Antibody recognition of a Bacillales peptidase A2 domain-containing protein

An isoleucine flanked by glycines marked the site on this target, a peptidase A2 domain-containing protein from Bacillales. Its loop offered the binder, an antibody Fv, both a hydrophobic side chain and accessible backbone for hydrogen bonding. Nothing here was measured; every structure and every effect on binding was predicted.

Target sequence: MDIHYDGNLLTVELTVQYRSQSMKISDVIVDTGSSHTVFSPDVLEKIGVTYENGDPVYEAYGIGGTVPFYTKILDEIIIDSLRLERVEVDVGMLPKSHQGLLGLDILQANGFVVDLDKLELRLPESIS

Starting Fv: VH: QVQLVQSGAEVKKPGSSVKVSCKASGYNFKDFPIHWVRQAPGQGLEWMGEIFPLIDLPDYNQRFKGRVTITADESTSTAYMELSSLRSEDTAVYYCARVVIDEEDEDEIWGQGTLVTVSS VL: DIVMTQTPLSLSVTPGQPASISCRSSQSLLSDDGDNMLHWYLQKPGQSPQLLIYEASNRESGVPDRFSGSGSGTDFTLKISRVEAEDVGVYYCMQVFQSPKTFGQGTKLEIK

Computed backbone of the complex, before any changes:
């Protein structure tokens, strides 16, 4: 899939599904420096993702101190032709109002190639 | 415009409780922590606790353990701090503040303060 | 609890002269991300506290550049290059590294 490069950040578009709702998220940073995939709460709210009692919580540092994130299992994430089912993601505020971060929990686990010459996010060599 | 507007001054007897409200406007209430800070007359600032409305999770200064309850009502964009078993030493101005998460968010904003006087 | 110690507790400064306020923490405030979790506040007479400096050295929006913060770990300094009459009030450092969050005792700045 194509990577959008704005001179600073690499972003992709992906689709998420939760229960009966799905949406495209177009401002998702490709972040090889992040171990977790994270989405903005404002974005996921549009498909009914909210904190529910019993959802796992952990903390990260923000300007005002530690800030909690919660963990949700999305039914599906679609990245180009790849469909990932029952995907664990974190939900919490992101810098600069970005909509998401695609982290190593997905990138490395699925063997994605970040091709900076072609500006592509792709799976390793397919036999055609 | 981001604003935090607190409830009015209160006079309470020892042993009673007080509940101070902090109504937020101008931003998405659930996205930012709210913390509570008090200041006794002529004294410094003391952090009482905070709440993360996104997950309805309070965090308390343990010196107030068992006496302070911090809650948030997303439907009214209002945070509350309740202090029970009041003592004369609890006479103070109580502030709420919206905590900044990221440098590109709007500035940190404080409520105007609520004077609580505890006297017999 | 992290103890925050400010010095001096009171300053009397001639307008146009510099001022410096020290804040020392009982343990390091340096996060895993390399940020110093220390803020500076000013409380002007009769007002709510206002954030001046976040994460040791970053000025909040609208804060004059005569205010600067420095330091790392346990030792932090707020400097005012040239004090003006509007700078009168009580200055607090605050650690936001861990719960409970704690303030220094405050430094009262006066014009003489």
């Amino acid at each position: 899939m194509d990577i959008h490069y704005d001179g600073n950040l690499l972003t992709v578009e992906l689709t998420v599904q939760y229960r009966s709702q799905s949406m495209k998220i177009s401002d998702v940073i490709v972040d090889t420096g992040s171990s977790h995939t994270v989405f903005s709460p404002d974005v996921l709210e549009k498909i009914g993702v909210t904190y529910e009692n019993g959802d796992p919580v952990y903390e990260a540092y923000g300007i005002g101190g530690t800030v909690p994130f919660y963990t949700k299992i999305l039914d599906e994430i679609i990245i180009d032709s790849l469909r990932l089912e029952r995907v664990e993601v974190d939900v919490g505020m992101l810098p600069k109002s970005h909509q998401g971060l695609l982290g190593l929990d997905i990138l490395q686990a699925n063997g994605f190639v970040v091709d900076l010459d072609k500006l592509e996010l792709r799976l390793p060599e397919s036999i055609s | 415009q981001v604003q935090l507007v607190q409830s009015g001054a209160e006079v309470k007897k020892p042993g009673s409780s007080v509940k101070v409200s902090c109504k937020a406007s101008g931003y998405n209430f659930k996205d930012f922590p709210i913390h509570w800070v008090r200041q006794a007359p002529g004294q410094g600032l003391e952090w009482m606790g905070e709440i993360f409305p996104l997950i309805d999770l309070p965090d308390y200064n343990q010196r107030f353990k068992g006496r302070v309850t911090i809650t948030a009502d997303e439907s009214t964009s209002t945070a509350y701090m309740e202090l029970s078993s009041l003592r004369s030493e609890d006479t103070a101005v109580y502030y709420c503040a919206r905590v900044v998460i990221d440098e590109e968010d709007e500035d940190e904003i404080w409520g105007q303060g609520t004077l609580v006087t505890v006297s017999s | 609890d992290i103890v925050m110690t400010q010095t001096p507790l009171s300053l009397s400064v001639t307008p146009g002269q510099p001022a410096s306020i020290s804040c020392r923490s009982s343990q390091s405030l340096l996060s895993d991300d390399g940020d110093n979790m220390l803020h500076w506040y000013l409380q002007k007479p009769g007002q709510s506290p206002q954030l001046l400096i976040y994460e040791a050295s970053n000025r909040e929006s609208g804060v004059p550049d005569r205010f600067s913060g420095s330091g790392s770990g346990t030792d932090f300094t707020l400097k005012i290059s040239r004090v003006e009459a509007e700078d009168v009030g009580v200055y607090y450092c605050m650690q936001v590294f861990q719960s409970p969050k704690t303030f220094g005792q405050g430094t009262k700045l006066e014009i003489k």

Binder residues carry H: or L: for the heavy or light chain, target residues have no prefix, and numbering runs sequentially along each chain. At the start, that isoleucine, I63, lay between CDR-H3 and the light chain, which also touched Y61. CDR-H2 covered P68 and Y70, while CDR-H3 reached M93, P95 and K96. Each design was made from, and compared with, the best so far, called the template.

1. Swapping in H:F52W and L:E55R was predicted to leave the Fv a weaker binder. In the template, H:F52 of CDR-H2 rested on P68 and L:E55 of CDR-L2 lay against I63. The variant could not be placed reliably on the target, so its contacts were unknown. The larger ring, the charge reversal or both may have been responsible.

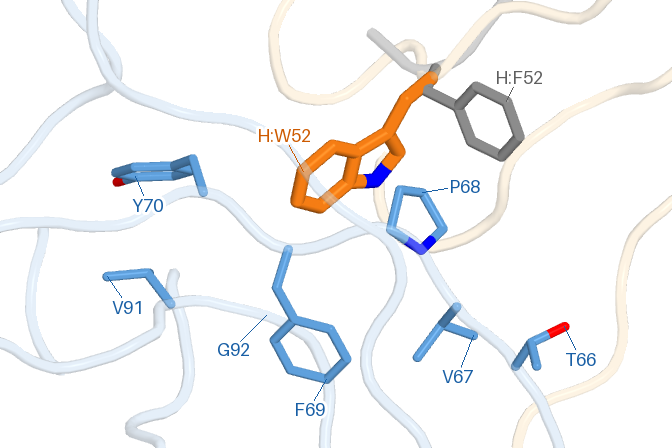
H:F52W near V67, P68 and Y70, with the old side chain in gray, the new one in orange and target residues in blue. Here and below, any dashes link polar atoms that lie close in one sampled model; the text goes by what most predictions agree on, which may be fewer bonds.

2. With H:D102Q and L:Y54F, the modelled binder held the target about as firmly. Glutamine in CDR-H3 touched P95 as aspartate had, and the light-chain framework ring stayed against I63. Neither the negative charge nor the hydroxyl seemed essential, and the template was retained.

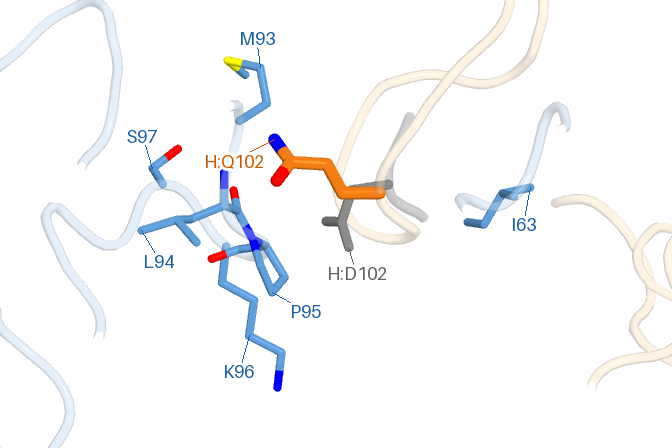
H:D102Q beside the target's M93, L94, P95 and K96.

3. The complex with the variant carrying H:I101F and H:E103Y was computed to be less tight than the template's. In CDR-H3, H:I101 had hydrogen-bonded to I63, backbone to backbone, and nestled against V67 and M93, whereas H:E103 had only grazed I63. No dependable arrangement emerged for the variant. Crowding by phenylalanine was plausible, but the edits could not be judged separately.

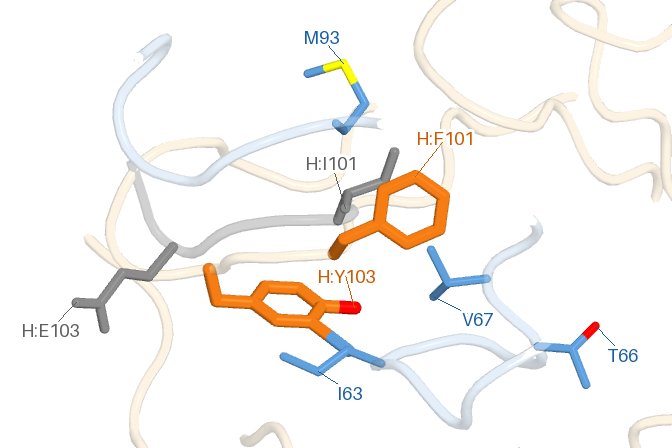
H:I101F and H:E103Y with the target's I63, T66, V67 and M93.

4. All told, the L:S31K variant was expected to bind more weakly. The small CDR-L1 serine had sat against Y61, and with lysine the geometry of the complex became uncertain. A long, positively charged side chain may have been hard to accommodate there.

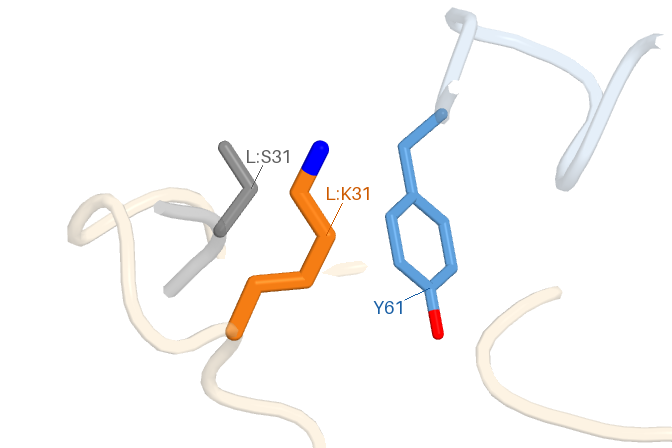
L:S31K next to the target's Y61.

5. Swapping in L:R59L left an about equally good binder in the prediction. Neither arginine nor leucine at this CDR-L2 position made lasting contact with the target, which probably explained why losing the charge mattered little. The edit was not kept.

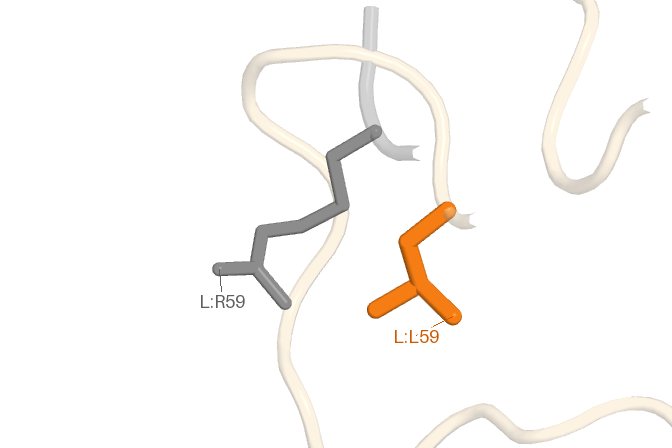
L:R59L, with no target residue near enough to be drawn.

6. With H:V100P, the binder was predicted to hold the target more firmly, and this design became the template. Valine in CDR-H3 had touched I63 and shared a backbone hydrogen bond with G64; proline kept only the I63 contact in this model. The contacts therefore did not explain the gain. Proline restricts backbone rotation and may have steadied the loop in a shape suited to binding.

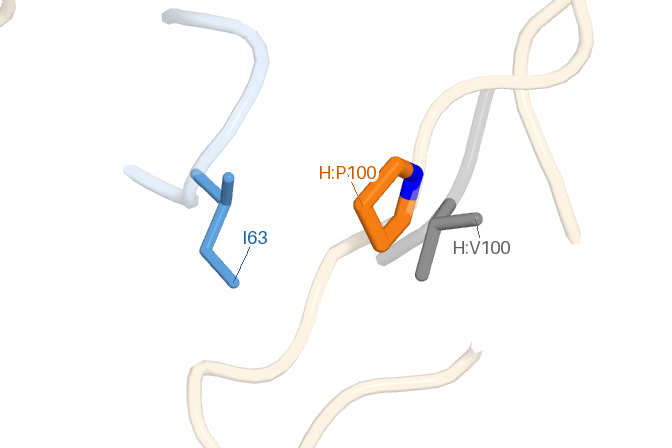
H:V100P beside the target's I63.

7. The modelled complex with the H:D31N variant was about as tight as the template's. Aspartate in CDR-H1 had placed its negative charge near that of D42. Asparagine hydrogen-bonded to D42 instead and still touched M93. This apparently better pairing brought no clear benefit, perhaps because water already screened the repulsion, and the edit was not carried forward.

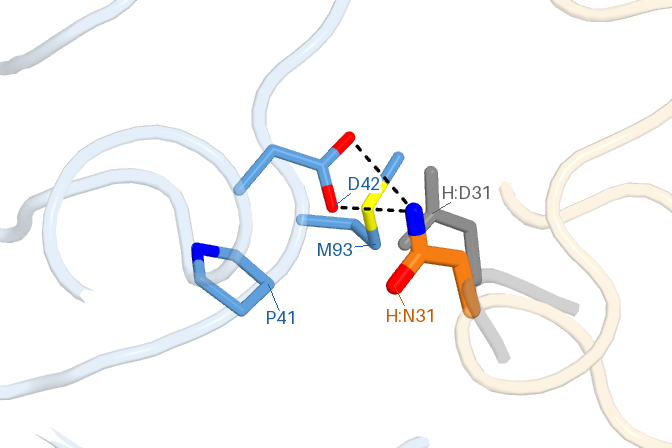
H:D31N with the target's P41, D42 and M93.

8. All told, the H:D102F variant was predicted to bind far more strongly, and it became the template. Where aspartate had met only P95, phenylalanine lay along M93, L94 and P95, and nearby H:E104 also came against P95. Since glutamine had changed little in design 2, the gain probably came from covering this nonpolar stretch with a broad ring, more than from removing a charge.

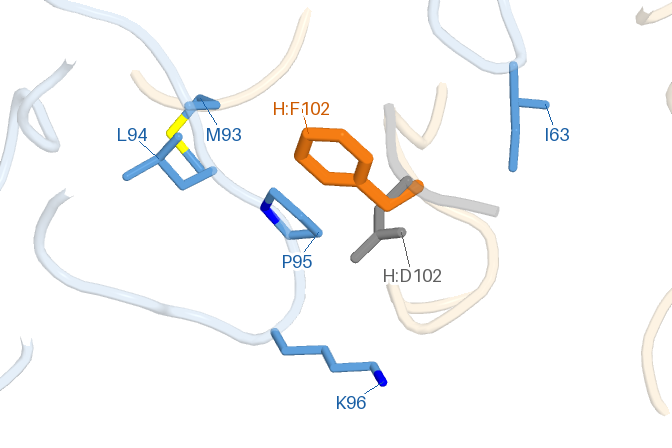
H:D102F near the target's I63, M93, L94 and P95.

9. Swapping in H:I101V was computed to leave a weaker binder. Valine preserved the backbone bond to I63 and the M93 contact but, being a carbon smaller, no longer reached V67. Elsewhere, H:D31 drew away from D42 and M93, H:L57 replaced H:I55 against Y51, and H:P100 formed a backbone bond with G64. The loss suggested that isoleucine filled the hydrophobic space better, although these other shifts may have contributed.

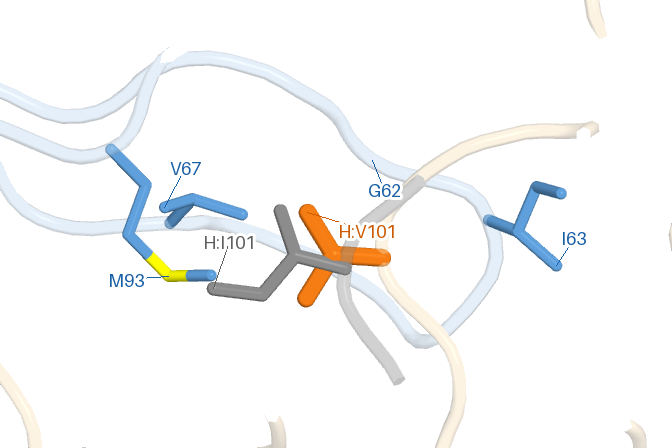
H:I101V among the target's G62, I63, V67 and M93.

10. With L:M37W, the modelled binder held the target less firmly. Methionine in CDR-L1 had leaned on Y61, and tryptophan spread further, onto G62 and I63. Meanwhile L:S31 lost touch with Y61, and H:L54 met Y70. The bulky indole may have disturbed the fit around the target loop despite touching more of it.

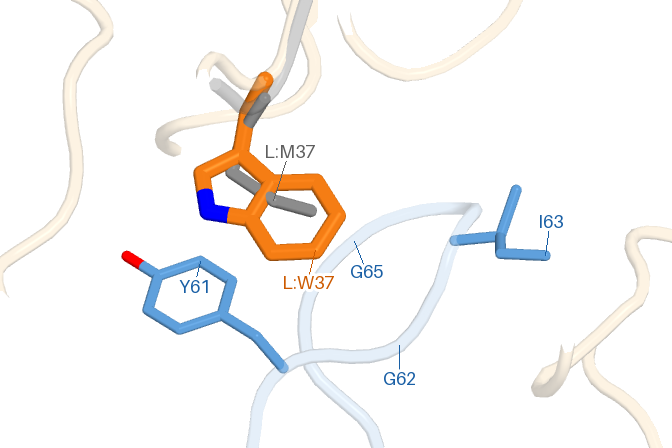
L:M37W alongside the target's Y61, G62 and I63.

11. The complex with the variant carrying H:F52Y and H:F102E was predicted to be far less tight than the template's. Tyrosine retained the contacts of H:F52 with V67 and P68. Glutamate kept P95 but gave up M93 and L94, while H:E104 lost its P95 contact and its hydrogen bond to the K96 backbone. Uncovering the nonpolar stretch offered an explanation consistent with design 8, though a cost from the tyrosine hydroxyl could not be excluded.

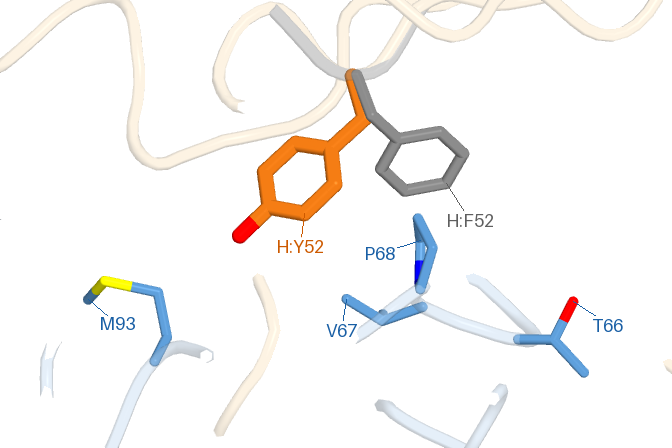
H:F52Y near the target's T66, V67, P68 and M93.

12. All told, the variant with H:L54W and H:E104D was expected to bind more strongly, and both edits passed into the template. Leucine in CDR-H2 had touched P41; tryptophan extended from there to V67, P68 and M93. In CDR-H3, the shorter aspartate left P95 but stayed against K96, forming a salt bridge in place of the hydrogen bond to its backbone. H:L57 also gained contact with Y51, and H:I55 parted from V57. Wider hydrophobic coverage and charge pairing could each have helped, but neither edit was tried alone.

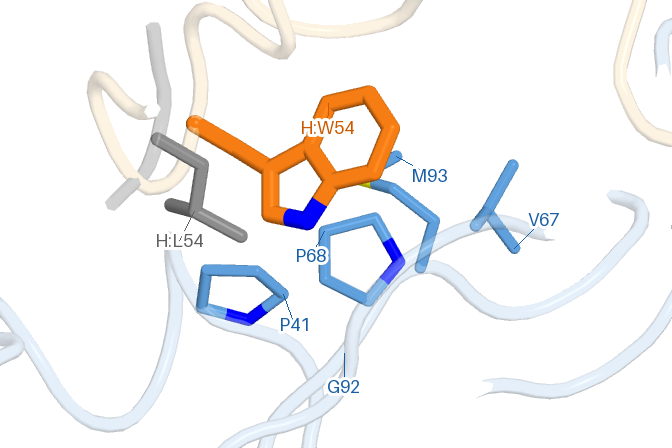
H:L54W with the target's P41, V67, P68 and M93.

13. Swapping in L:S31I was predicted to leave an about equally good binder, so the template stood. Isoleucine met Y61 as serine had, while L:F97 lost contact with that residue, possibly offsetting any benefit. Alongside design 4, this suggested that the position tolerated some bulk and that lysine's length or charge had been the difficulty.

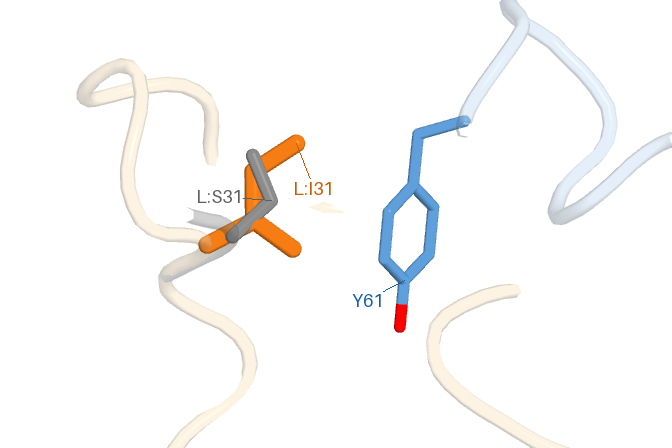
L:S31I next to the target's Y61.

14. With L:M37N, the binder was computed to hold the target about as firmly, and the edit was not kept. Asparagine left Y61 and only brushed G62. L:F97 lost its packing and backbone hydrogen bond with Y61, and H:P100 separated from I63, while L:D33 came against Y61. These contacts did not readily explain the unchanged outcome, but the position seemed to accept a small polar residue more easily than tryptophan.

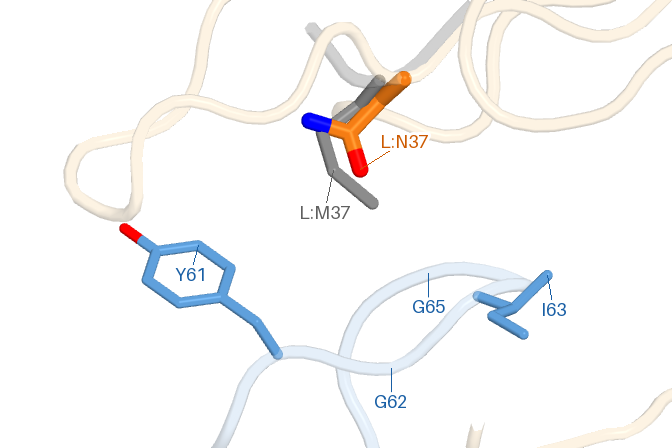
L:M37N alongside the target's Y61, G62 and I63.

Design 12 was the best overall. It carried H:L54W, H:V100P, H:D102F and H:E104D with an unchanged light chain, and it was predicted to bind far more strongly than the starting Fv, through a confidently modelled interface.

Final Fv: VH: QVQLVQSGAEVKKPGSSVKVSCKASGYNFKDFPIHWVRQAPGQGLEWMGEIFPWIDLPDYNQRFKGRVTITADESTSTAYMELSSLRSEDTAVYYCARVPIFEDDEDEIWGQGTLVTVSS VL: DIVMTQTPLSLSVTPGQPASISCRSSQSLLSDDGDNMLHWYLQKPGQSPQLLIYEASNRESGVPDRFSGSGSGTDFTLKISRVEAEDVGVYYCMQVFQSPKTFGQGTKLEIK

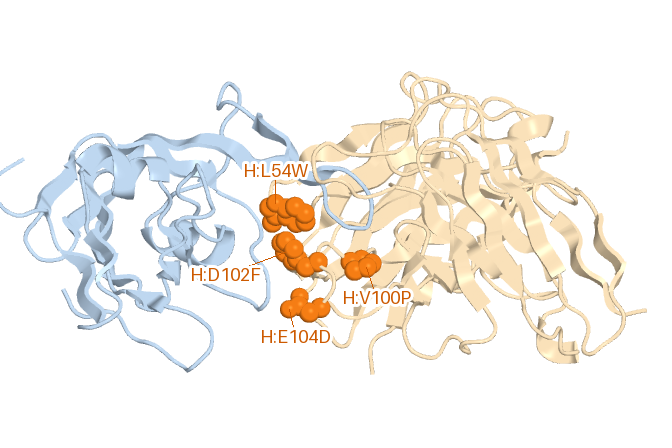
The whole final complex, with the target in pale blue, the binder in pale orange and the side chains changed by H:L54W, H:V100P, H:D102F and H:E104D as orange spheres.

The predictions favored a binder that held the I63 loop while covering the nonpolar surface beside it. The clearest preferences lay in CDR-H3: an aromatic ring at H:102 across M93, L94 and P95, isoleucine at H:101 reaching V67, and proline at H:100. Tryptophan at H:54 and aspartate at H:104, facing K96, were favored as a pair. Around them, H:F52 and H:I55 covered P68, H:K30 paired with E45, and L:H39 hydrogen-bonded to the I63 backbone.

The predictions disfavored an acidic residue at H:102, shortening H:I101 to valine, lysine at L:31 and tryptophan at L:37. Larger rings at H:52 and phenylalanine at H:101 were suspect, but appeared only alongside other edits. Added bulk was best placed over the hydrophobic surface around M93, and brought no predicted gain beside Y61.